Scientist: The target is an N-acetyltransferase from Chloroflexota.

Target sequence: MFALTTEKLILKSLQDKDANALLAYRAEPSVVKFQLWHPKRPSDAHAFIQSAKFEGEPKMGRWNQFGIFWLKTNQLIGDIGVSLVDAQQAEIGYTIDPHWQRRGLAKTAVSRLLTYLFNERHIHRVIANADSENVASIALLQKMGFRQEGHFIESFNVNDIWHDEVQYALLNREWQALQRETAVYK

Starting minibinder: MSREEYMAILDFLQRRLRRAQFFLEILRHMDQDDEEIQRQIKETEEQIEVLQELIREVQRKMLN

The predicted pose of the binder on its target:
């Protein structure tokens, strides 16, 4: 099975057996308030997994959802999706279980995926979007070197409430420059 | 309107289309006898049609 590994995490395709764990954190109020998908039962999570699971490397023309697993226990702690928009561009999105947040794990998972996209898939540009009020997600994107390229006022409707959306992007050369600056001991 | 402005609009519309298409795929794996699911499917299909028409319009204007 295709996997992306770090010291603490394994990123690999979500599978049907992950449905209950996925539901547990995706149904949290703090998560659902920024998203269209509001799962309520295991069959909702199975539907998501059926739509986004993949074999081998991520495929073009669809979303591919990695589960983020804690290496020591194999516990699902979040998920991260990638859509290969074309040969040169990708869009990503991620969700971390609130109980696992603020431990640097989101940064670790996103960083591992970016390394794959930029160094192995030779992607030129990665896009990430967030609700303008999702301060935690925006802070992480900024910390990773993403630049805001757009702010779309009241562009997204959830339960009859209009939300602003912000678009962030990162270029391959920008990622490489950041890696050189932080790789003092290389 | 400049080419850069049309490209920004096109990028936004195509991103919205990709997300709507993904959401529709999820809905089609859910309980098809559920009236709320069927309502959301219809709404999402309508959104996709509107987005596709807007994309075609922007593309047409970029050629002129």
């Amino acid at each position: 099975m295709f996997a992306l590994t770090t010291e603490k995490l394994i990123l690999k395709s979500l599978q049907d057996k992950d449905a209950n764990a996925l539901l547990a954190y995706r149904a949290e109020p703090s998560v659902v308030k920024f998203q269209l998908w509001h799962p309520k039962r295991p069959s909702d999570a199975h539907a998501f997994i059926q739509s986004a699971k993949f074999e081998g490397e991520p495929k073009m023309g669809r979303w591919n959802q990695f589960g983020i697993f804690w290496l020591k226990t194999n516990q699902l702690i979040g998920d991260i999706g990638v859509s290969l928009v074309d040969a040169q561009q990708a869009e990503i999105g991620y969700t971390i279980d609130p109980h696992w947040q603020r431990r640097g794990l989101a940064k670790t998972a996103v960083s591992r995926l970016l390394t794959y996209l930029f160094n192995e898939r030779h992607i030129h540009r990665v896009i990430a979007n967030a609700d303008s009020e999702n301060v935690a997600s925006i802070a992480l994107l900024q910390k990773m070197g993403f630049r805001q390229e757009g702010h779309f006022i009241e562009s997204f409707n959830v339960n009859d409430i209009w939300h602003d959306e912000v678009q962030y992007a990162l270029l391959n050369r920008e990622w490489q420059a950041l890696q050189r600056e932080t790789a003092v001991y290389k | 309107m400049s080419r850069e402005e049309y490209m920004a609009i096109l990028d936004f519309l195509q991103r919205r289309l990709r997300r709507a298409q993904f959401f529709l795929e999820i809905l089609r794996h859910m309980d098809q006898d559920d009236e709320e699911i069927q309502r959301q499917i219809k709404e999402t299909e309508e959104q996709i049609e509107v987005l596709q028409e807007l994309i075609r319009e922007v593309q047409r204007k970029m050629l002129n």

All structures and binding outcomes here are computed predictions, not laboratory measurements.

The first round is F12->Y, in the binder's first helix. How does it fare?

Colleague: It scores level with the starting design, so F12 stays. Phenylalanine rests against the target's F152 and S155. Tyrosine keeps the F152 contact and hydrogen bonds to S155, while binder R15 gains contact with target I127 but loses its salt bridge to E165.

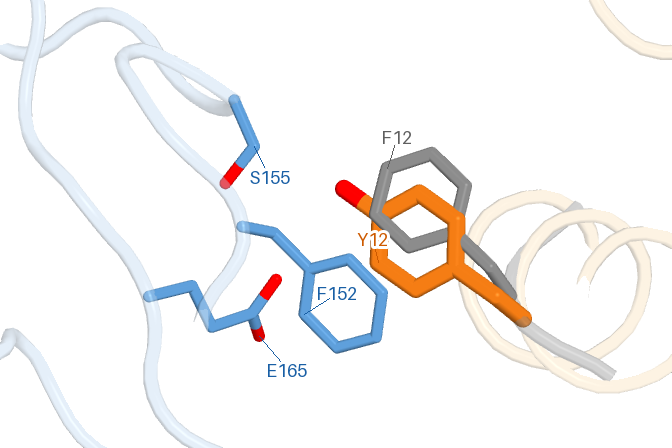
Binder swap F12->Y near target F152, S155 and E165, with the old side chain gray, the new one orange and target residues blue. Throughout, dashed lines are the polar contacts of just the one model drawn; some don't hold up in repeat predictions, and the text doesn't count them.

Scientist: What about R19->H/H29->N, both in that helix?

Colleague: The pair scores above the start and becomes the best design so far. R19 forms a salt bridge with target E165, whereas histidine lies against W63 and E91 and hydrogen bonds to E91. N29 preserves its predecessor's contacts, touching target A47 and Q50 and hydrogen bonding to S51. The contacts change at 19, but neither swap can be credited separately.

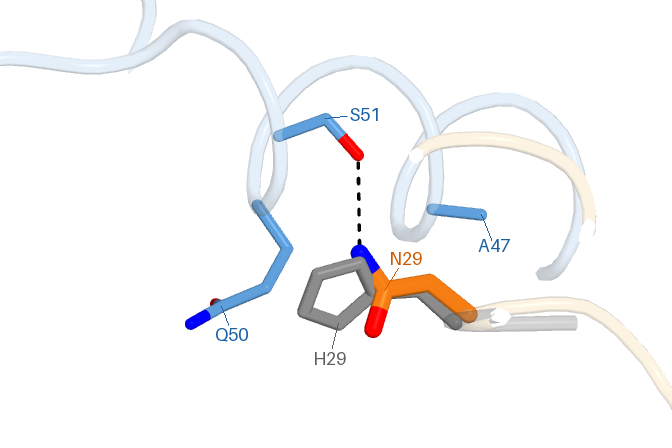
H29->N beside target A47, Q50 and S51.

Scientist: And E25->D, shortening an acid in the same helix?

Colleague: The score hardly moves, and E25 remains. Both acids touch target S51, with aspartate replacing a backbone hydrogen bond by one from the side chain. Binder N29 also loses contact with target Q50.

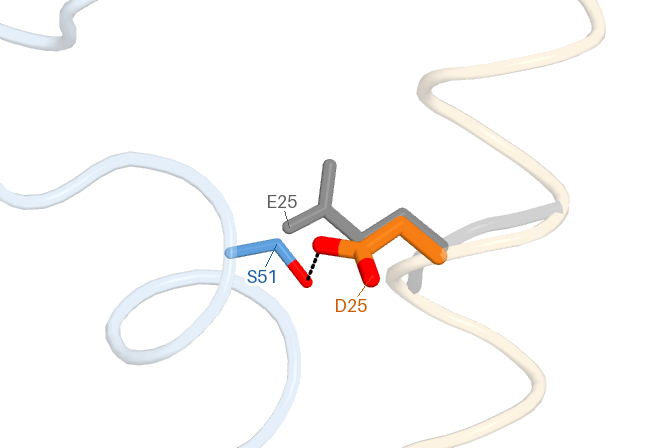
E25->D beside target S51.

Scientist: What does R16->K do, earlier in the helix?

Colleague: It is expected to give a stronger binder, and it is carried forward. Lysine keeps arginine's hydrogen bond to the backbone of target S155 and adds a salt bridge to E165. The charge is unchanged, so the benefit probably comes from placing it better against that acid.

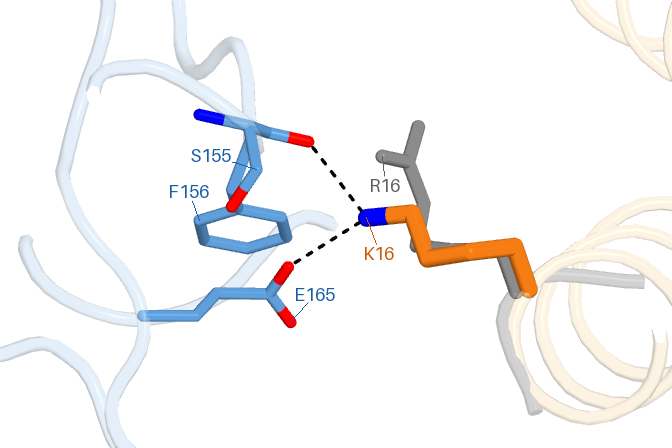
R16->K with target S155, F156 and E165.

Scientist: Suppose E25->D returns alongside another swap in that helix, as D11->E/E25->D?

Colleague: Together they score above the best design so far, and both are kept. D11 has no lasting target contact, but the longer glutamate reaches a salt bridge with target R125 and a hydrogen bond with Q167. D25 adds hydrogen bonds to the existing S51 contact. Extra reach at 11 is a plausible explanation, since E25->D made little difference earlier, but this round doesn't separate them.

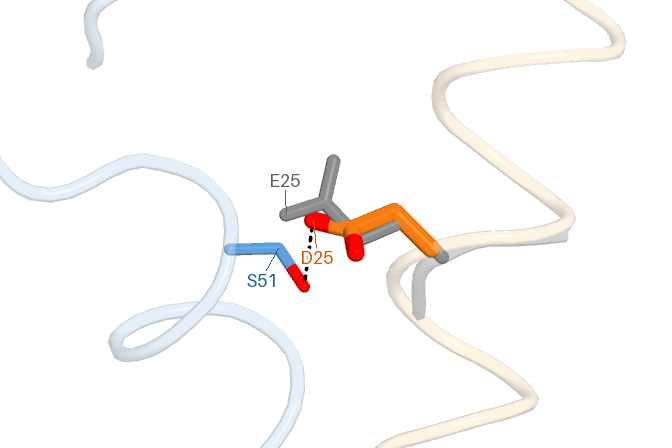
E25->D next to target S51.

Scientist: How about M30->G, in the loop after the helix?

Colleague: The predictions make this a stronger binder, so it is the new best design so far. Methionine leans on target D44 and A47, while glycine only grazes A47, and binder D34 regains a salt bridge to target R41 seen in the starting design. Glycine's flexibility may let the loop settle more comfortably.

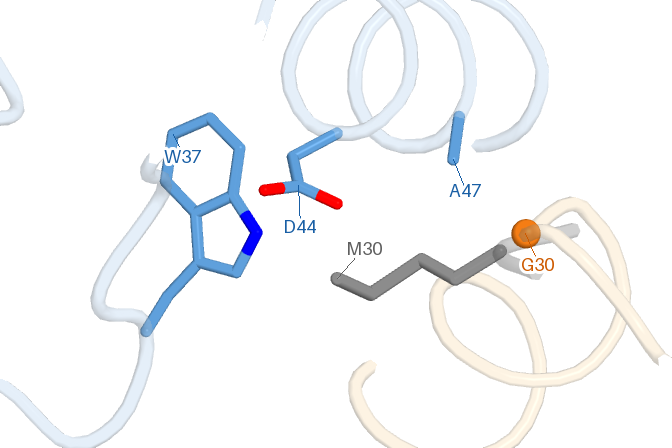
M30->G near target W37, D44 and A47.

Scientist: Back in the helix, what happens with R15->E/R18->N?

Colleague: That scores far below the best design so far and is dropped. R15 contacts target E91, hydrogen bonds to N129 and Q167, and pairs with E165. Glutamate keeps the Q167 bond and touches I127. R18 lies on target V85 and pairs with E91, while asparagine just hydrogen bonds to S83. Binder E11 loses its Q167 bond too. Replacing two positive charges with an acid and a neutral group probably suits this acidic patch poorly.

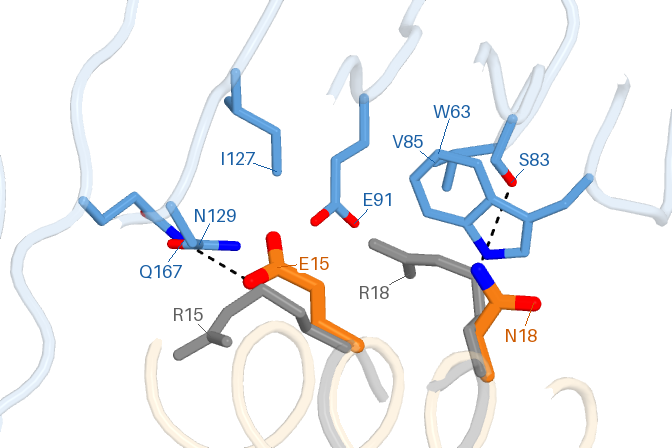
R15->E/R18->N among target W63, S83, V85, E91, I127, N129 and Q167.

Scientist: And D25->S, removing that helix position's charge?

Colleague: It scores about the same, so D25 stays. Serine keeps the backbone hydrogen bond to target S51 and adds another through its side chain. Negative charge seems unnecessary here.

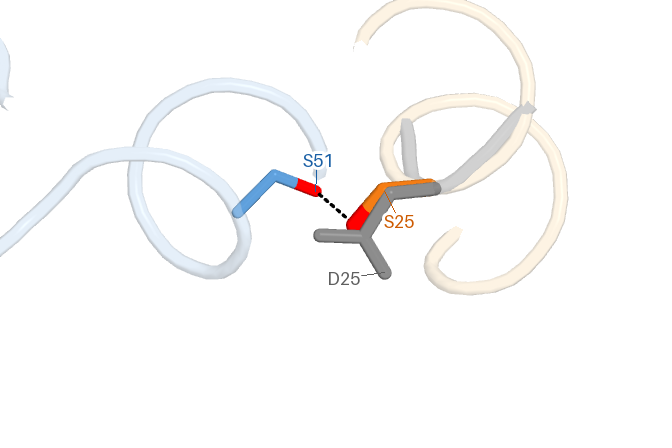
D25->S beside target S51.

Scientist: What comes of G30->I/D34->W in the loop?

Colleague: A weaker binder is expected, and neither swap is kept. Isoleucine only brushes target D44 and A47, and tryptophan gives up the R41 salt bridge without finding a steady partner. Binder Q32 gains a hydrogen bond to target S43, but binder E11 ends up near the like-charged target E149. The loop may dislike bulk, though either swap could be responsible.

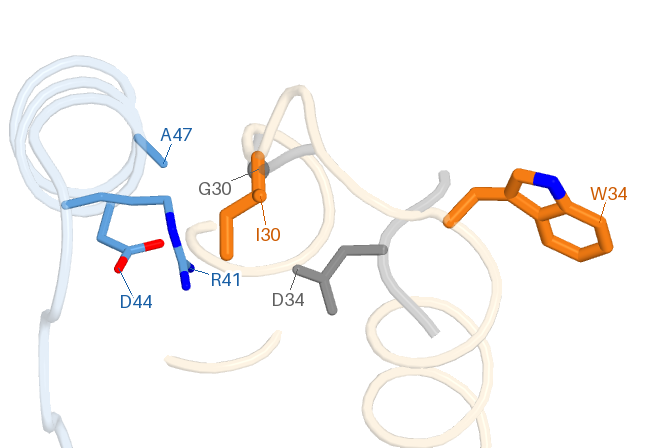
G30->I/D34->W with target R41, D44 and A47.

Scientist: How does I26->M do, late in the helix?

Colleague: It scores on a par with the best design so far, which keeps I26. Both side chains nestle against target A47 and F48, with a backbone hydrogen bond to S51. Methionine also reaches W37, and binder H19 touches target W63, without apparent benefit. Either hydrophobic residue seems to serve.

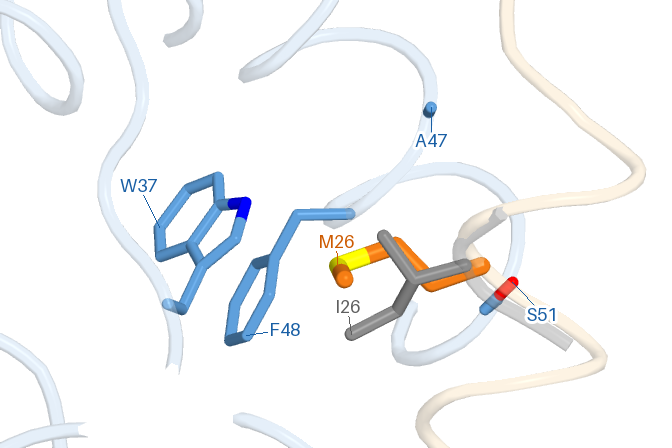
I26->M against target W37, A47, F48 and S51.

Scientist: What about R18->L/G30->R, one in the helix and one in the loop?

Colleague: This is expected to be a much weaker binder and is set aside. Leucine loses target V85 and E91, merely skimming G61, R62, W63 and S83. R30 touches target A47 and pairs with D44, but sits near the positive R41. Binder E11 and R15 also lose hydrogen bonds to target Q167 and N129, respectively. Both lost contacts and charge repulsion could contribute.

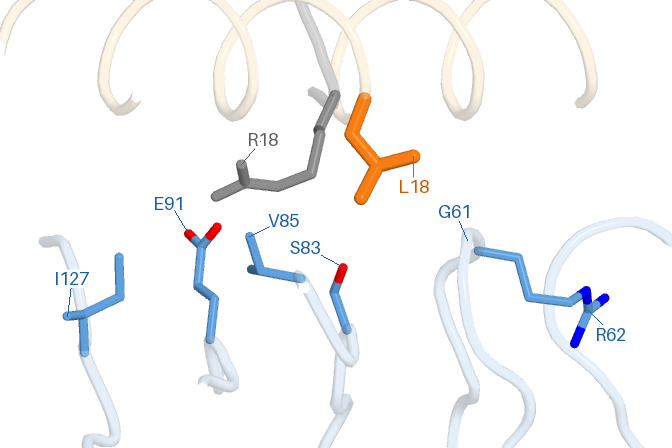
R18->L with target G61, R62, S83, V85, E91 and I127.

Scientist: And F22->L, in the middle of the binding face of the helix?

Colleague: Leucine scores below phenylalanine, so F22 stays. The ring spans target F48, S51, A52 and W63, whereas leucine reaches only W63. Binder E11 also comes near target E149. The smaller side chain probably underfills this largely hydrophobic site.

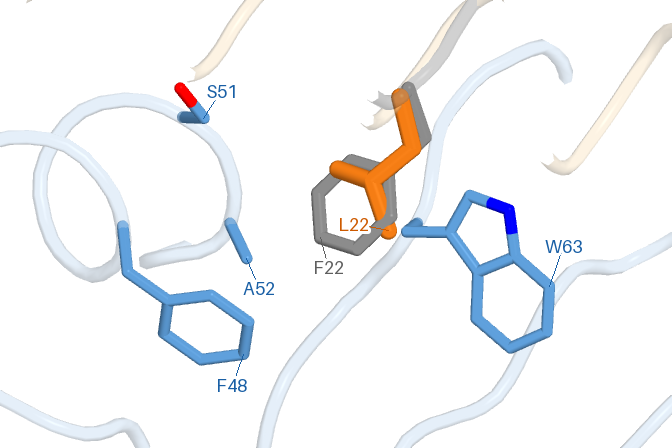
F22->L among target F48, S51, A52 and W63.

Scientist: What does R15->L do by itself in the helix?

Colleague: The score is essentially unchanged, and R15 is retained. Leucine trades arginine's polar network for contact with target I127. The binder's E11 loses its Q167 bond and R18 its E91 salt bridge, while F12 and H19 gain contact with target E165 and W63. New packing may compensate, but the contacts don't clearly explain why so much can go.

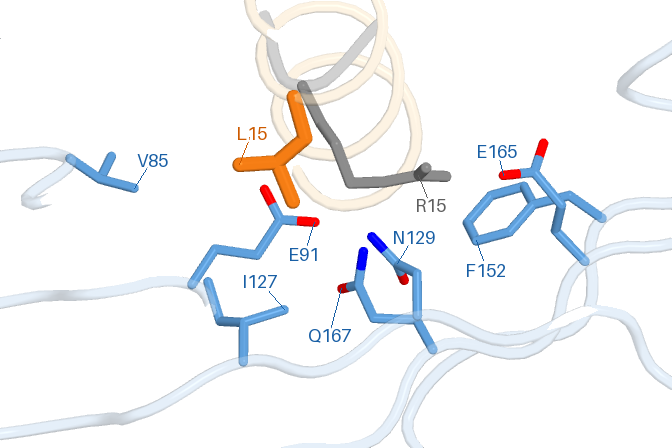
R15->L with target V85, E91, I127, N129, F152, E165 and Q167.

Scientist: How does F12->Y fare in the helix as it now stands?

Colleague: Again it scores level and isn't adopted. Both rings lie against target F152 and S155, this time without a tyrosine hydrogen bond, and binder H19 picks up target W63. The hydroxyl appears to offer little.

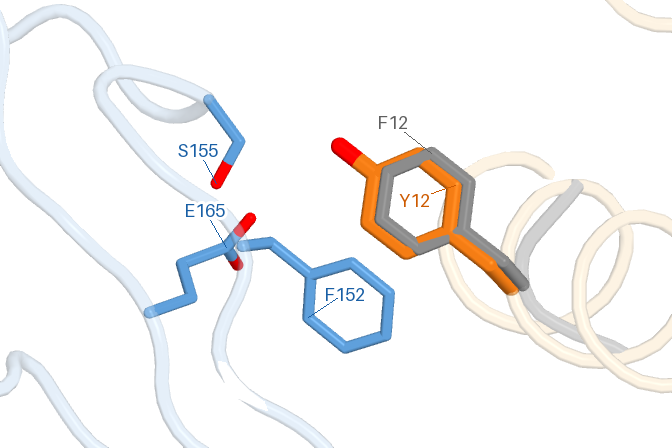
F12->Y near target F152, S155 and E165.

Scientist: And R15->S, a small polar residue at that helix position?

Colleague: No real change in binding is predicted, so arginine stays. Serine hydrogen bonds to target E91 and N129 but lacks the E165 salt bridge. Binder E11 trades its Q167 bond for packing on target I127 and Q167, close to E149. The binder's H19 loses its packing on E91, and D34 its R41 salt bridge. With leucine also tolerated, position 15 looks permissive.

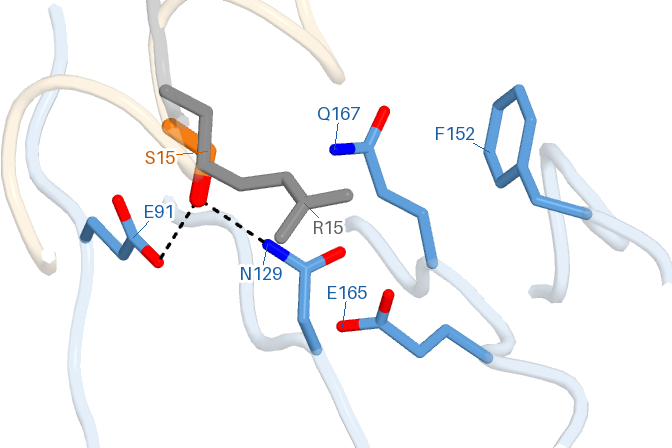
R15->S with target E91, N129, F152, E165 and Q167.

Scientist: One helical turn along, what about R18->Y?

Colleague: It scores below the best design so far and is discarded. Tyrosine keeps contact with target V85 but cannot form the E91 salt bridge, and the binder's E11 and R15 lose their bonds to Q167 and N129. This single swap shows that position 18 matters. Arginine may support the surrounding polar network, though its salt bridge can't be the whole story, since R15->L loses it at no clear cost.

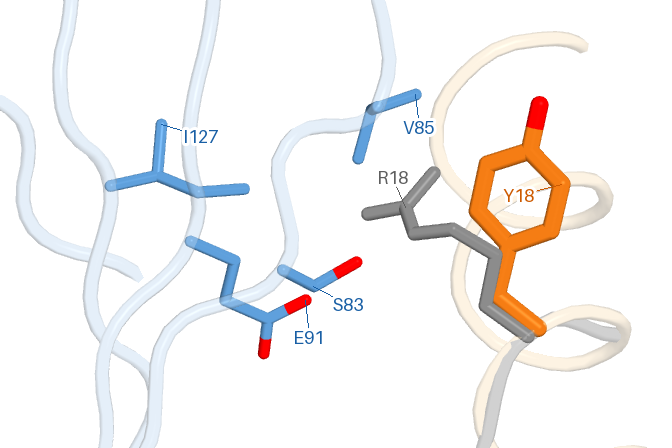
R18->Y with target S83, V85, E91 and I127.

Scientist: What happens with R18->H/I26->E, both in the helix?

Colleague: The pair scores far below the best design so far and isn't kept. The prediction finds no reliable binding arrangement, so new contacts can't be described. Losing arginine beside target V85 and E91 could hurt, as could putting an acid against hydrophobic A47 and F48, but both are inferences.

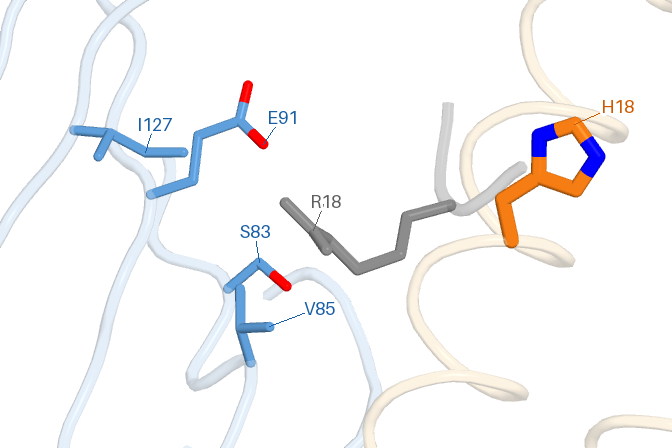
R18->H with target S83, V85, E91 and I127.

Scientist: Which design is best overall?

Colleague: The one carrying D11->E/R16->K/R19->H/E25->D/H29->N/M30->G. It scores far above the start, and its interface is predicted with confidence.

Final sequence: MSREEYMAILEFLQRKLRHAQFFLDILRNGDQDDEEIQRQIKETEEQIEVLQELIREVQRKMLN

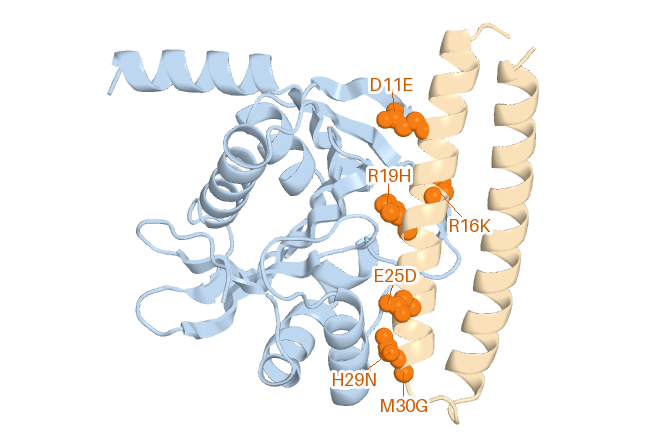
The whole final complex, with the target pale blue, the binder pale orange and side chains that differ from the start as orange spheres.

Scientist: So what does this target want from a binder?

Colleague: The predictions favor a helix offering a hydrophobic patch and well-placed charges. Binder F22 supplies a broad ring for target F48 and W63, isoleucine or methionine at 26 covers A47 and F48, and F23 meets W37, though that position is never varied. Either phenylalanine or tyrosine at 12 suits target F152.

For the polar side, they favor binder R18 by target V85 and E91, and K16 by S155 and E165. Binder E11 facing target R125, H19 facing E91, and D25 and N29 along S51 all arrive in favorable pairs, so their individual worth is uncertain. Position 15 accepts arginine, leucine or serine, and 25 accepts either acid or serine. In the loop, glycine is favored at 30, with D34 facing target R41.

The clearest things to avoid are replacing R18 and shrinking F22 to leucine. Acids at 15 or 26 and bulky replacements in the loop also look unfavorable, although they appear only in combined swaps.